User: The target is a bacterial nuclease: MDGDTFWLNGVKIRIADIDTPEISEPRCDYEYQLGMRATYRLVELLNDGPFELTTIGSRDEDQYGRKLRVVTRGGRSLGDQLVSEGLARTWTGRREPWC

The starting antibody Fv, numbered sequentially along each chain, is: VH: EVQLVESGGGLVQPGGSLRLSCAASGFTLSDYIMNWVRQAPGKGLEWVGEIHNNDYIITTHYAESVKGRFTISRDDSKNSLYLQMNSLKTEDTAVYYCARGIVVKLSGGRRAIALDPWGQGTTVTVSS VL: DIVMTQTPLSLSVTPGQPASISCKSSQSLLFLDDHTFLNWVLQKPGQSPQRLIYEVSNRASGVPDRFSGSGSGTDFTLKISRVEAEDVGVYYCMQVLWLITFGQGTKLEIK

Co-folded model of the target and the binder:
């Protein structure tokens, strides 16, 4: 569980449109602090009400078996909400360092 | 020695502007989440805002009471944190502290988040 | 915002007697079943604030063992087993989970 991954009915979901700082093996204290905030905020947003899961393009899973989904509410990405709050970055195809 | 020293406080009229500085020594300021906290006369502590970034994104967050009027910034070459205060109100009268966000390692691999150190504060008075 | 509520707001204690301060949060500060983002801060007369206790119960360096923190979820307590004259000041609980907020403060005095 972190700011871009959560469990739903025993299925691990990766939020495909964003990247968040790591909390399990952070490279620095800043990454840990920001990652914890991102994770807390994701949980809060998910609990605010119903949401939809959509695929991005034709991909269903990543190479680790996580379901690749964009999480939306009323047509708006919750991932984009985290980006707007400075807790995530729009996914560019690679992880950018946080430190 | 890890230290924070605020300056730039003073007397200003409502609607005016003032810029506070916080000089850091003993650590690299850009490696941490830095905070401003204020205390109105005879009142409790109120968080004002924070600044954090890596080389890619600078992010600030503000308490609702100051959003749109206050701007936190920093100058890495001077290892200094700043608070630009605009459209000042009498309610902004306070001692302003800067404080560093830190992570403390605990037993069992757990981590705690705290503010340490705090500066000595600088006084802002907004009065006609 | 996470609202932090302290009781009492003022406390007058005979030296050598215990003191207890309560802090309640408007939502749980327990996160991922093992992280609790509750700190205590002390501001002595005429001084800037200083860290006292982090993550509910962990004393900062130099804090005497007569200070103890406890609690979970939304309910937290700071205790001083035997109050000394140097303990006077204002004690704040503080959450560091999201957009830092403080309790109102509890002023501790010697009577």
């Amino acid at each position: 569980m972190d700011g871009d991954t959560f469990w739903l009915n025993g299925v691990k979901i990766r939020i495909a449109d964003i990247d968040t700082p790591e909390i399990s093996e952070p490279r620095c204290d800043y990454e840990y602090q920001l990652g914890m905030r991102a994770t807390y905020r994701l949980v809060e947003l998910l609990n605010d009400g119903p949401f939809e899961l959509t695929t991005i393009g034709s991909r269903d899973e990543d190479q680790y078996g996580r379901k690749l989904r964009v999480v939306t509410r009323g047509g708006r990405s919750l991932g984009d909400q985290l980006v707007s709050e400075g807790l995530a970055r729009t996914w560019t195809g690679r992880r950018e360092p946080w430190c | 020695e890890v230290q924070l020293v605020e300056s730039g406080g003073g007397l200003v009229q409502p609607g005016g502007s003032l810029r506070l500085s916080c000089a850091a020594s003993g650590f690299t300021l850009s490696d941490y989440i830095m905070n401003w906290v204020r205390q109105a006369p005879g009142k409790g502590l109120e968080w004002v805002g924070e600044i954090h970034n890596n080389d890619y994104i600078i992010t600030t967050h503000y308490a609702e009471s100051v959003k749109g009027r206050f701007t936190i910034s920093r100058d890495d070459s001077k290892n200094s944190l700043y608070l630009q205060m605009n459209s000042l109100k009498t309610e902004d009268t306070a001692v302003y502290y800067c404080a560093r966000g830190i992570v403390v390692k605990l037993s069992g691999g757990r981590r705690a988040i705290a503010l340490d150190p705090w500066g000595q504060g600088t006084t802002v008075t907004v009065s006609s | 915002d996470i609202v932090m509520t302290q009781t009492p707001l003022s406390l007058s204690v005979t030296p050598g007697q215990p003191a207890s301060i309560s802090c309640k949060s408007s939502q749980s500060l327990l996160f991922l079943d093992d992280h609790t983002f509750l700190n205590w801060v002390l501001q002595k007369p005429g001084q800037s604030p200083q860290r006292l206790i982090y993550e509910v119960s962990n004393r900062a360096s130099g804090v005497p063992d007569r200070f103890s923190g406890s609690g979970s979820g939304t309910d937290f307590t700071l205790k001083i087993s035997r109050v000394e004259a140097e303990d006077v000041g204002v004690y704040y609980c503080m959450q560091v989970l999201w957009l830092i907020t403080f309790g109102q403060g509890t002023k501790l005095e010697i009577k």

Reply: All structures and binding outcomes here are predicted rather than measured.

User: What does VL W98Y do?

Reply: The modelled interface deteriorates sharply. In CDR-L3, the tryptophan rests against target R37, Y40 and L87. With tyrosine, the antibody cannot be placed reliably, so the cause is unclear. The starting design remains the reference.

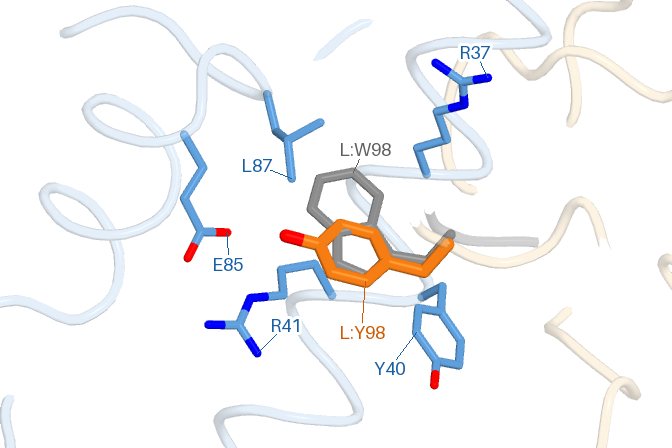
VL W98Y is overlaid on the earlier pose, with the old side chain gray, the new one orange and target residues, including R37, Y40 and L87, blue. Throughout, dashed lines are the polar contacts of just the one model drawn; the text follows the consensus of the predictions, so the two can differ.

User: What about VH V103T with VL F31L?

Reply: Again it deteriorates badly, leaving no dependable pose. The CDR-H3 valine touches target D29, Y32 and Q33, and the CDR-L1 phenylalanine covers target M36, T39, Y40 and V43. One change adds polarity and the other removes a ring, but their effects cannot be separated.

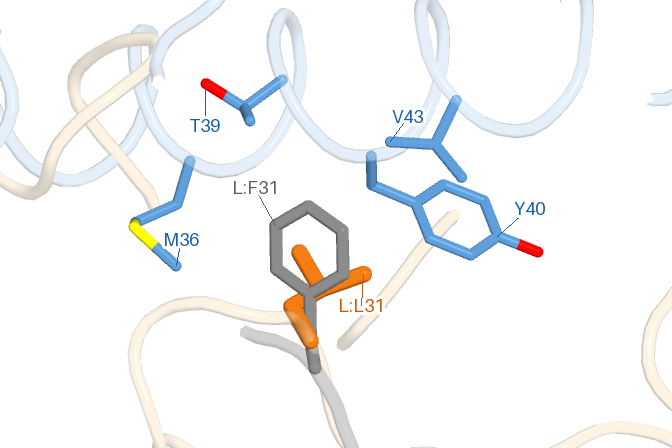
VL F31L is overlaid on the earlier pose beside target M36, T39, Y40 and V43.

User: And VL F31Y alone?

Reply: The modelled interface deteriorates. The added hydroxyl may be hard to accommodate against the largely nonpolar helix face around target M36 and V43, though no trustworthy pose confirms this.

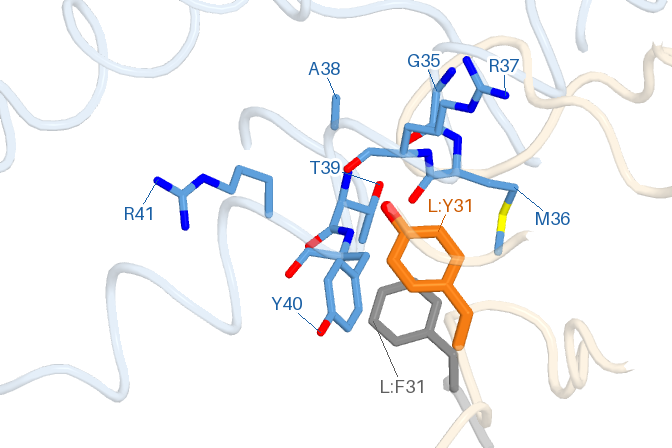
VL F31Y is overlaid on the earlier pose near target M36, T39 and Y40.

User: How do VH N53G and VH R111G fare together?

Reply: They improve the modelled interface, making this candidate the reference. VH G53 keeps the backbone hydrogen bond to target Y30, while VH G111 gives up packing on target P26 and only grazes Y32. VH D55 gains a salt bridge with target R89, although other CDR-H3 contacts thin out. Neither change can take sole credit.

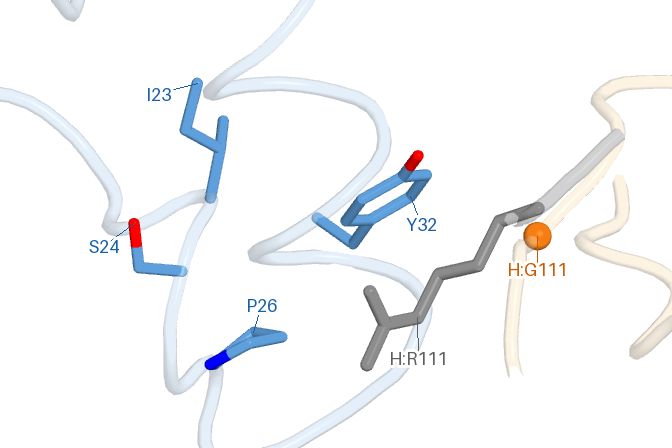
VH R111G is shown beside target S24, P26 and Y32.

User: What happens with VH I33F?

Reply: The modelled interface improves, and the change is kept. Isoleucine in this CDR-H1 position reaches target Y30 and Q33; phenylalanine also reaches L34 and R37. The broader ring probably covers the helix better, outweighing losses in CDR-H2 that include the new salt bridge.

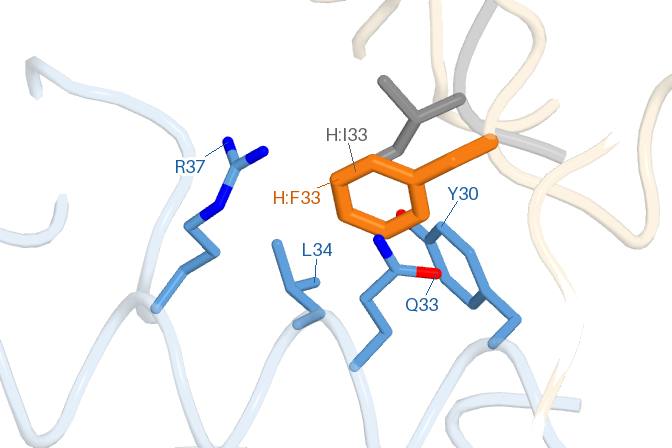
VH I33F is shown against target Y30, Q33, L34 and R37.

User: And restoring arginine with VH G111R?

Reply: This improves the modelled interface and joins the reference. Glycine's backbone, by now hydrogen-bonded to target Y32, gives way to arginine packing on target P26 and Y32 and bonding to the S24 backbone. Its reach appears useful, suggesting that VH N53G drove the earlier paired gain, although the background differs.

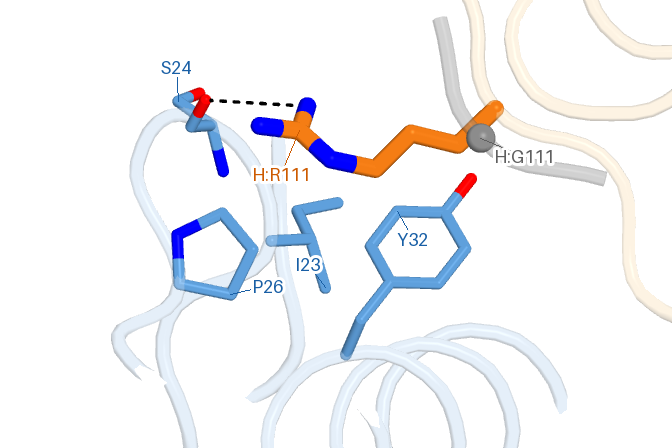
VH G111R appears with target S24, P26 and Y32.

User: What about VH H52A, VL F31L and VL L99Y together?

Reply: The modelled interface improves, and all three carry forward. VH A52 still touches target Y30, and VL L31 retains target T39 and Y40 but loses M36 and V43. VL Y99 lies against target R37, which leucine only brushed; aromatic rings often suit arginine's flat, charged end. VH D31 and VH N54 also gain backbone-directed hydrogen bonds, so the source of the benefit is uncertain.

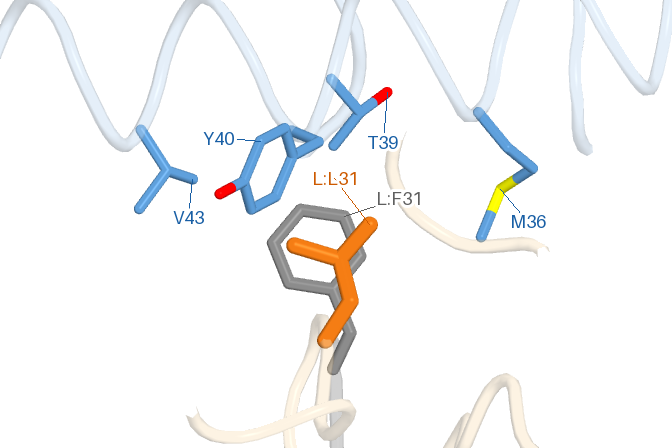
VL F31L appears with target M36, T39, Y40 and V43.

User: How does VH F33L compare?

Reply: The modelled interface deteriorates. Leucine keeps target Q33 but loses Y30, L34 and R37. Both isoleucine and leucine thus trail phenylalanine, suggesting that this site needs breadth as well as hydrophobicity.

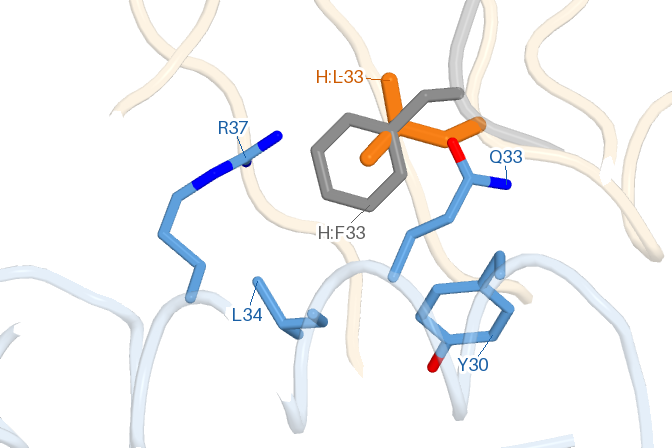
VH F33L is drawn beside target Y30, Q33, L34 and R37.

User: What follows from VL L32N with VL Y99Q?

Reply: A large deterioration of the modelled interface, with no reliable placement. The reference leucine sits against target M1, M36 and T39, and the tyrosine against target R37. Polar amides may replace that packing poorly, but either change could be responsible.

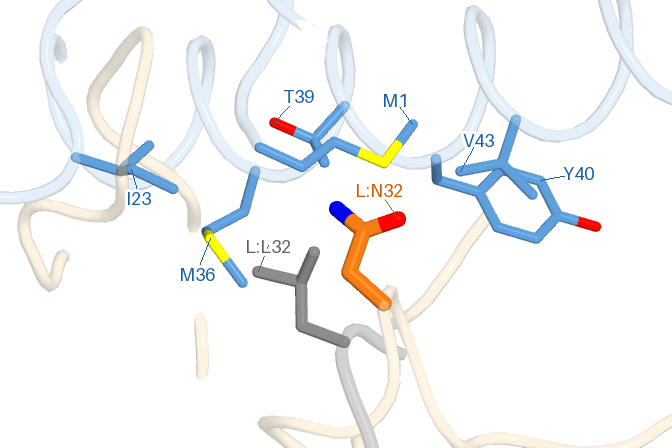
VL L32N is overlaid on the earlier pose near target M1, M36 and T39.

User: And VH G101T, VL H35F and VL Y99E?

Reply: The modelled interface holds about level, so the reference stays. VH T101 makes fuller contact with target Q33 than glycine does. VL F35 keeps target M36 but loses histidine's hydrogen bond to target Y32. VL E99 hardly reaches target R37, despite the opposite charge. Gains and losses may cancel.

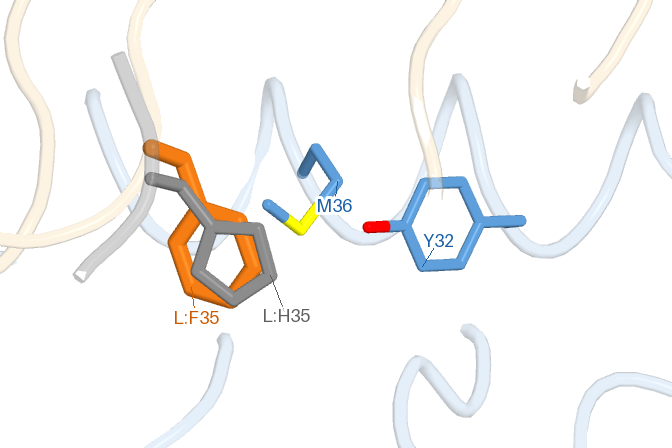
VL H35F is shown with target Y32 and M36.

User: Does reversing a charge with VH D31K matter?

Reply: The modelled interface is essentially unchanged. Packing on target C28 goes, but the hydrogen bond to target Y30 survives. That bond joins two backbones, which probably explains the tolerance.

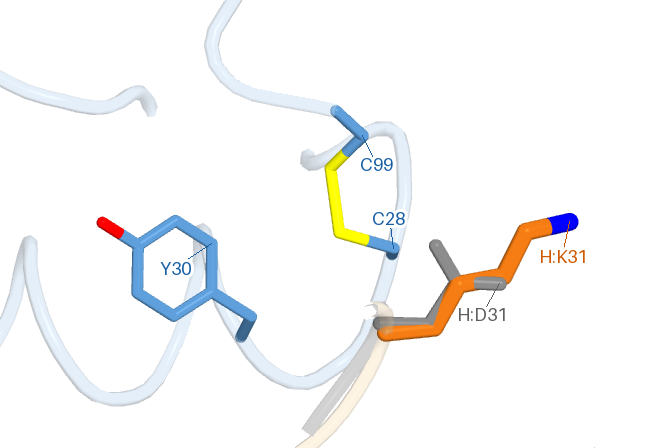
VH D31K is drawn near target C28, Y30 and C99.

User: What about another reversal, VH E50R?

Reply: Here the modelled interface deteriorates severely. The CDR-H2 glutamate forms a salt bridge with target R37, whereas arginine puts a positive charge beside it. VL Y99 also loses its contact there. Replacing attraction with repulsion is the likely cause, and new backbone bonds elsewhere do not compensate.

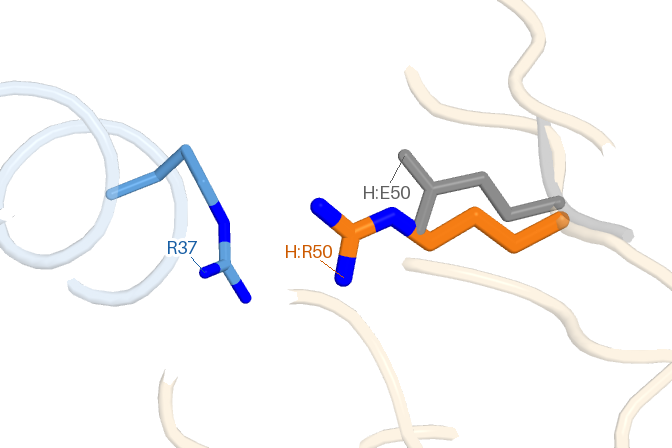
VH E50R is shown beside target R37.

User: How does VH I113P fare?

Reply: It makes the modelled interface deteriorate. The CDR-H3 isoleucine nestles against target Y32 and Q33, while proline makes no lasting contact. Proline's constrained backbone may also reshape the loop.

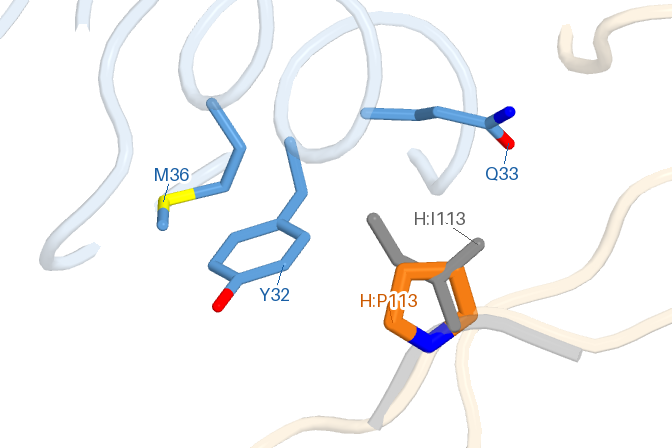
VH I113P appears with target Y32, Q33 and M36.

User: And VL H35W?

Reply: The modelled interface stays much the same, and histidine is retained. Like phenylalanine, tryptophan preserves packing on target M36 without the hydrogen bond to target Y32. That bond therefore looks dispensable when a ring remains.

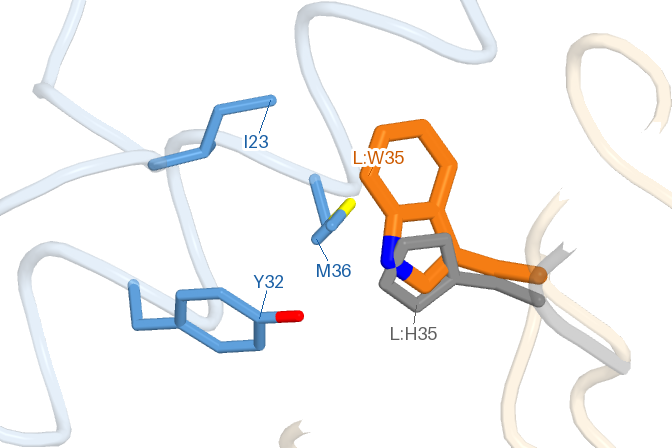
VL H35W is drawn with target I23, Y32 and M36.

User: What do VH I57T, VH I102L and VL L97D do together?

Reply: The modelled interface deteriorates greatly, and no credible pose emerges. In the reference, VH I57 has no stable contact, VH I102 skims target D29, and VL L97 leans on target Y40. Putting a charge against that ring is a plausible cost, but this candidate does not isolate it.

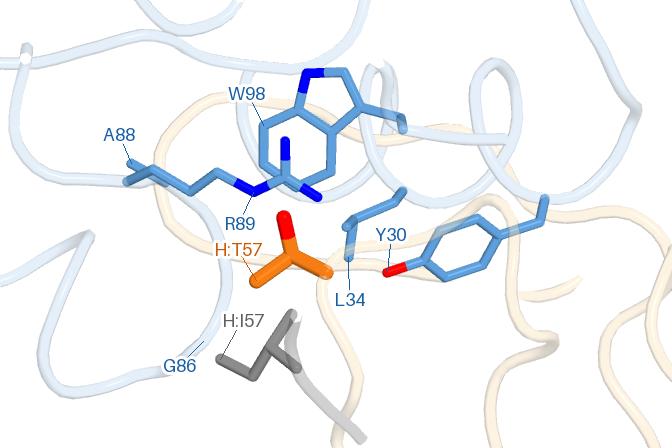
VH I57T is overlaid on the earlier pose near target Y30, L34, R89 and W98.

User: How about VH D31W with VL Q27I?

Reply: There is little difference in the modelled interface, and neither is kept. VH W31 loses target C28 but preserves the backbone bond to target Y30. VL I27 trades a hydrogen bond to target Y40 for packing on it, apparently an even exchange.

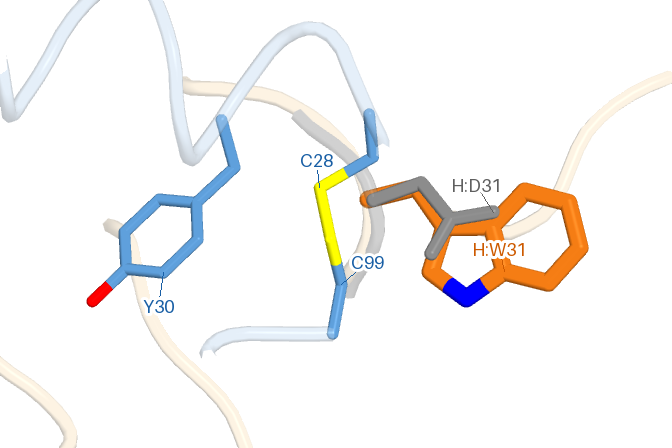
VH D31W is shown near target C28, Y30 and C99.

User: And VH S30P, VH D31K and VL W98S?

Reply: The modelled interface is roughly steady, leaving the reference in place. VH P30, like serine, only brushes target Y30, and VH K31 keeps aspartate's contacts. VL S98 retains target Y40 but loses R37 and R41. A large ring is apparently unnecessary in this combination; the contacts do not explain why tyrosine fares so poorly in the starting background.

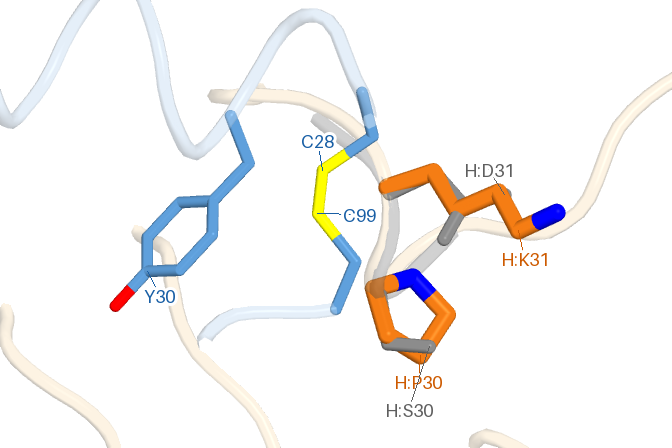
VH D31K and VH S30P appear beside target C28, Y30 and C99.

User: What does VL Y99S do?

Reply: The modelled interface deteriorates. Serine scarcely reaches target R37, and VL L32 slips off target M36. This suggests that tyrosine's packing helps, and that accompanying changes may have offset its loss in the glutamate candidate.

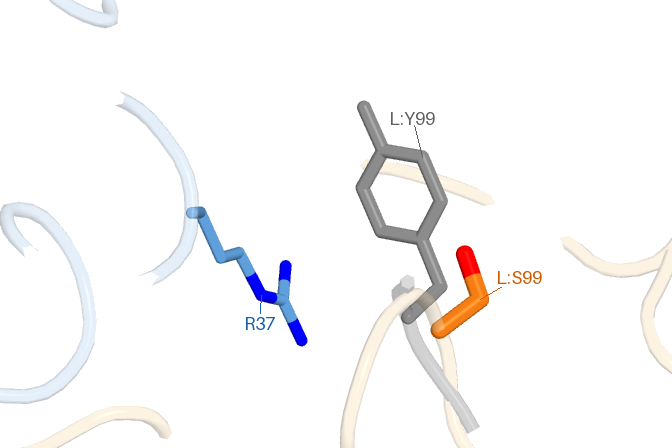
VL Y99S is drawn beside target R37.

User: Which candidate is best overall?

Reply: The one carrying VH I33F, H52A and N53G with VL F31L and L99Y. Its modelled interface improves greatly on the start and is predicted with confidence.

Its sequence is: VH: EVQLVESGGGLVQPGGSLRLSCAASGFTLSDYFMNWVRQAPGKGLEWVGEIAGNDYIITTHYAESVKGRFTISRDDSKNSLYLQMNSLKTEDTAVYYCARGIVVKLSGGRRAIALDPWGQGTTVTVSS VL: DIVMTQTPLSLSVTPGQPASISCKSSQSLLLLDDHTFLNWVLQKPGQSPQRLIYEVSNRASGVPDRFSGSGSGTDFTLKISRVEAEDVGVYYCMQVLWYITFGQGTKLEIK

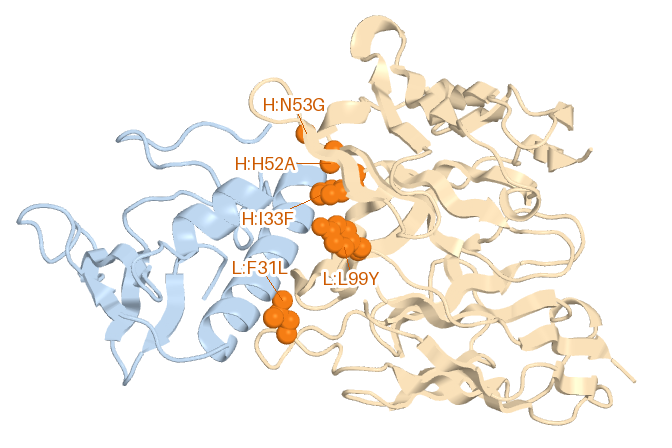
The whole final complex shows the target in pale blue and the binder in pale orange, with side chains that differ from the start as orange spheres.

User: What does this target want from a binder?

Reply: The predictions favor covering the target helix from D29 to R41, especially around R37. That arginine suits a negative charge at VH 50, a broad ring at VH 33 and, less strictly, tyrosine at VL 99. Around target Y32, they favor a long arginine at VH 111 and hydrophobic isoleucine at VH 113.

Leucines at VL 32 and VL 97 appear to suit target M36 and Y40, though that evidence comes from combined changes. VH 31 tolerates varied side chains, VL 35 accepts different rings, and VL 98 seems to depend on context.

For predicted binding, avoid a positive charge at VH 50, proline at VH 113, smaller aliphatic side chains at VH 33 and serine at VL 99. Tyrosine at VL 31 or VL 98 is also disfavored, at least in the starting background.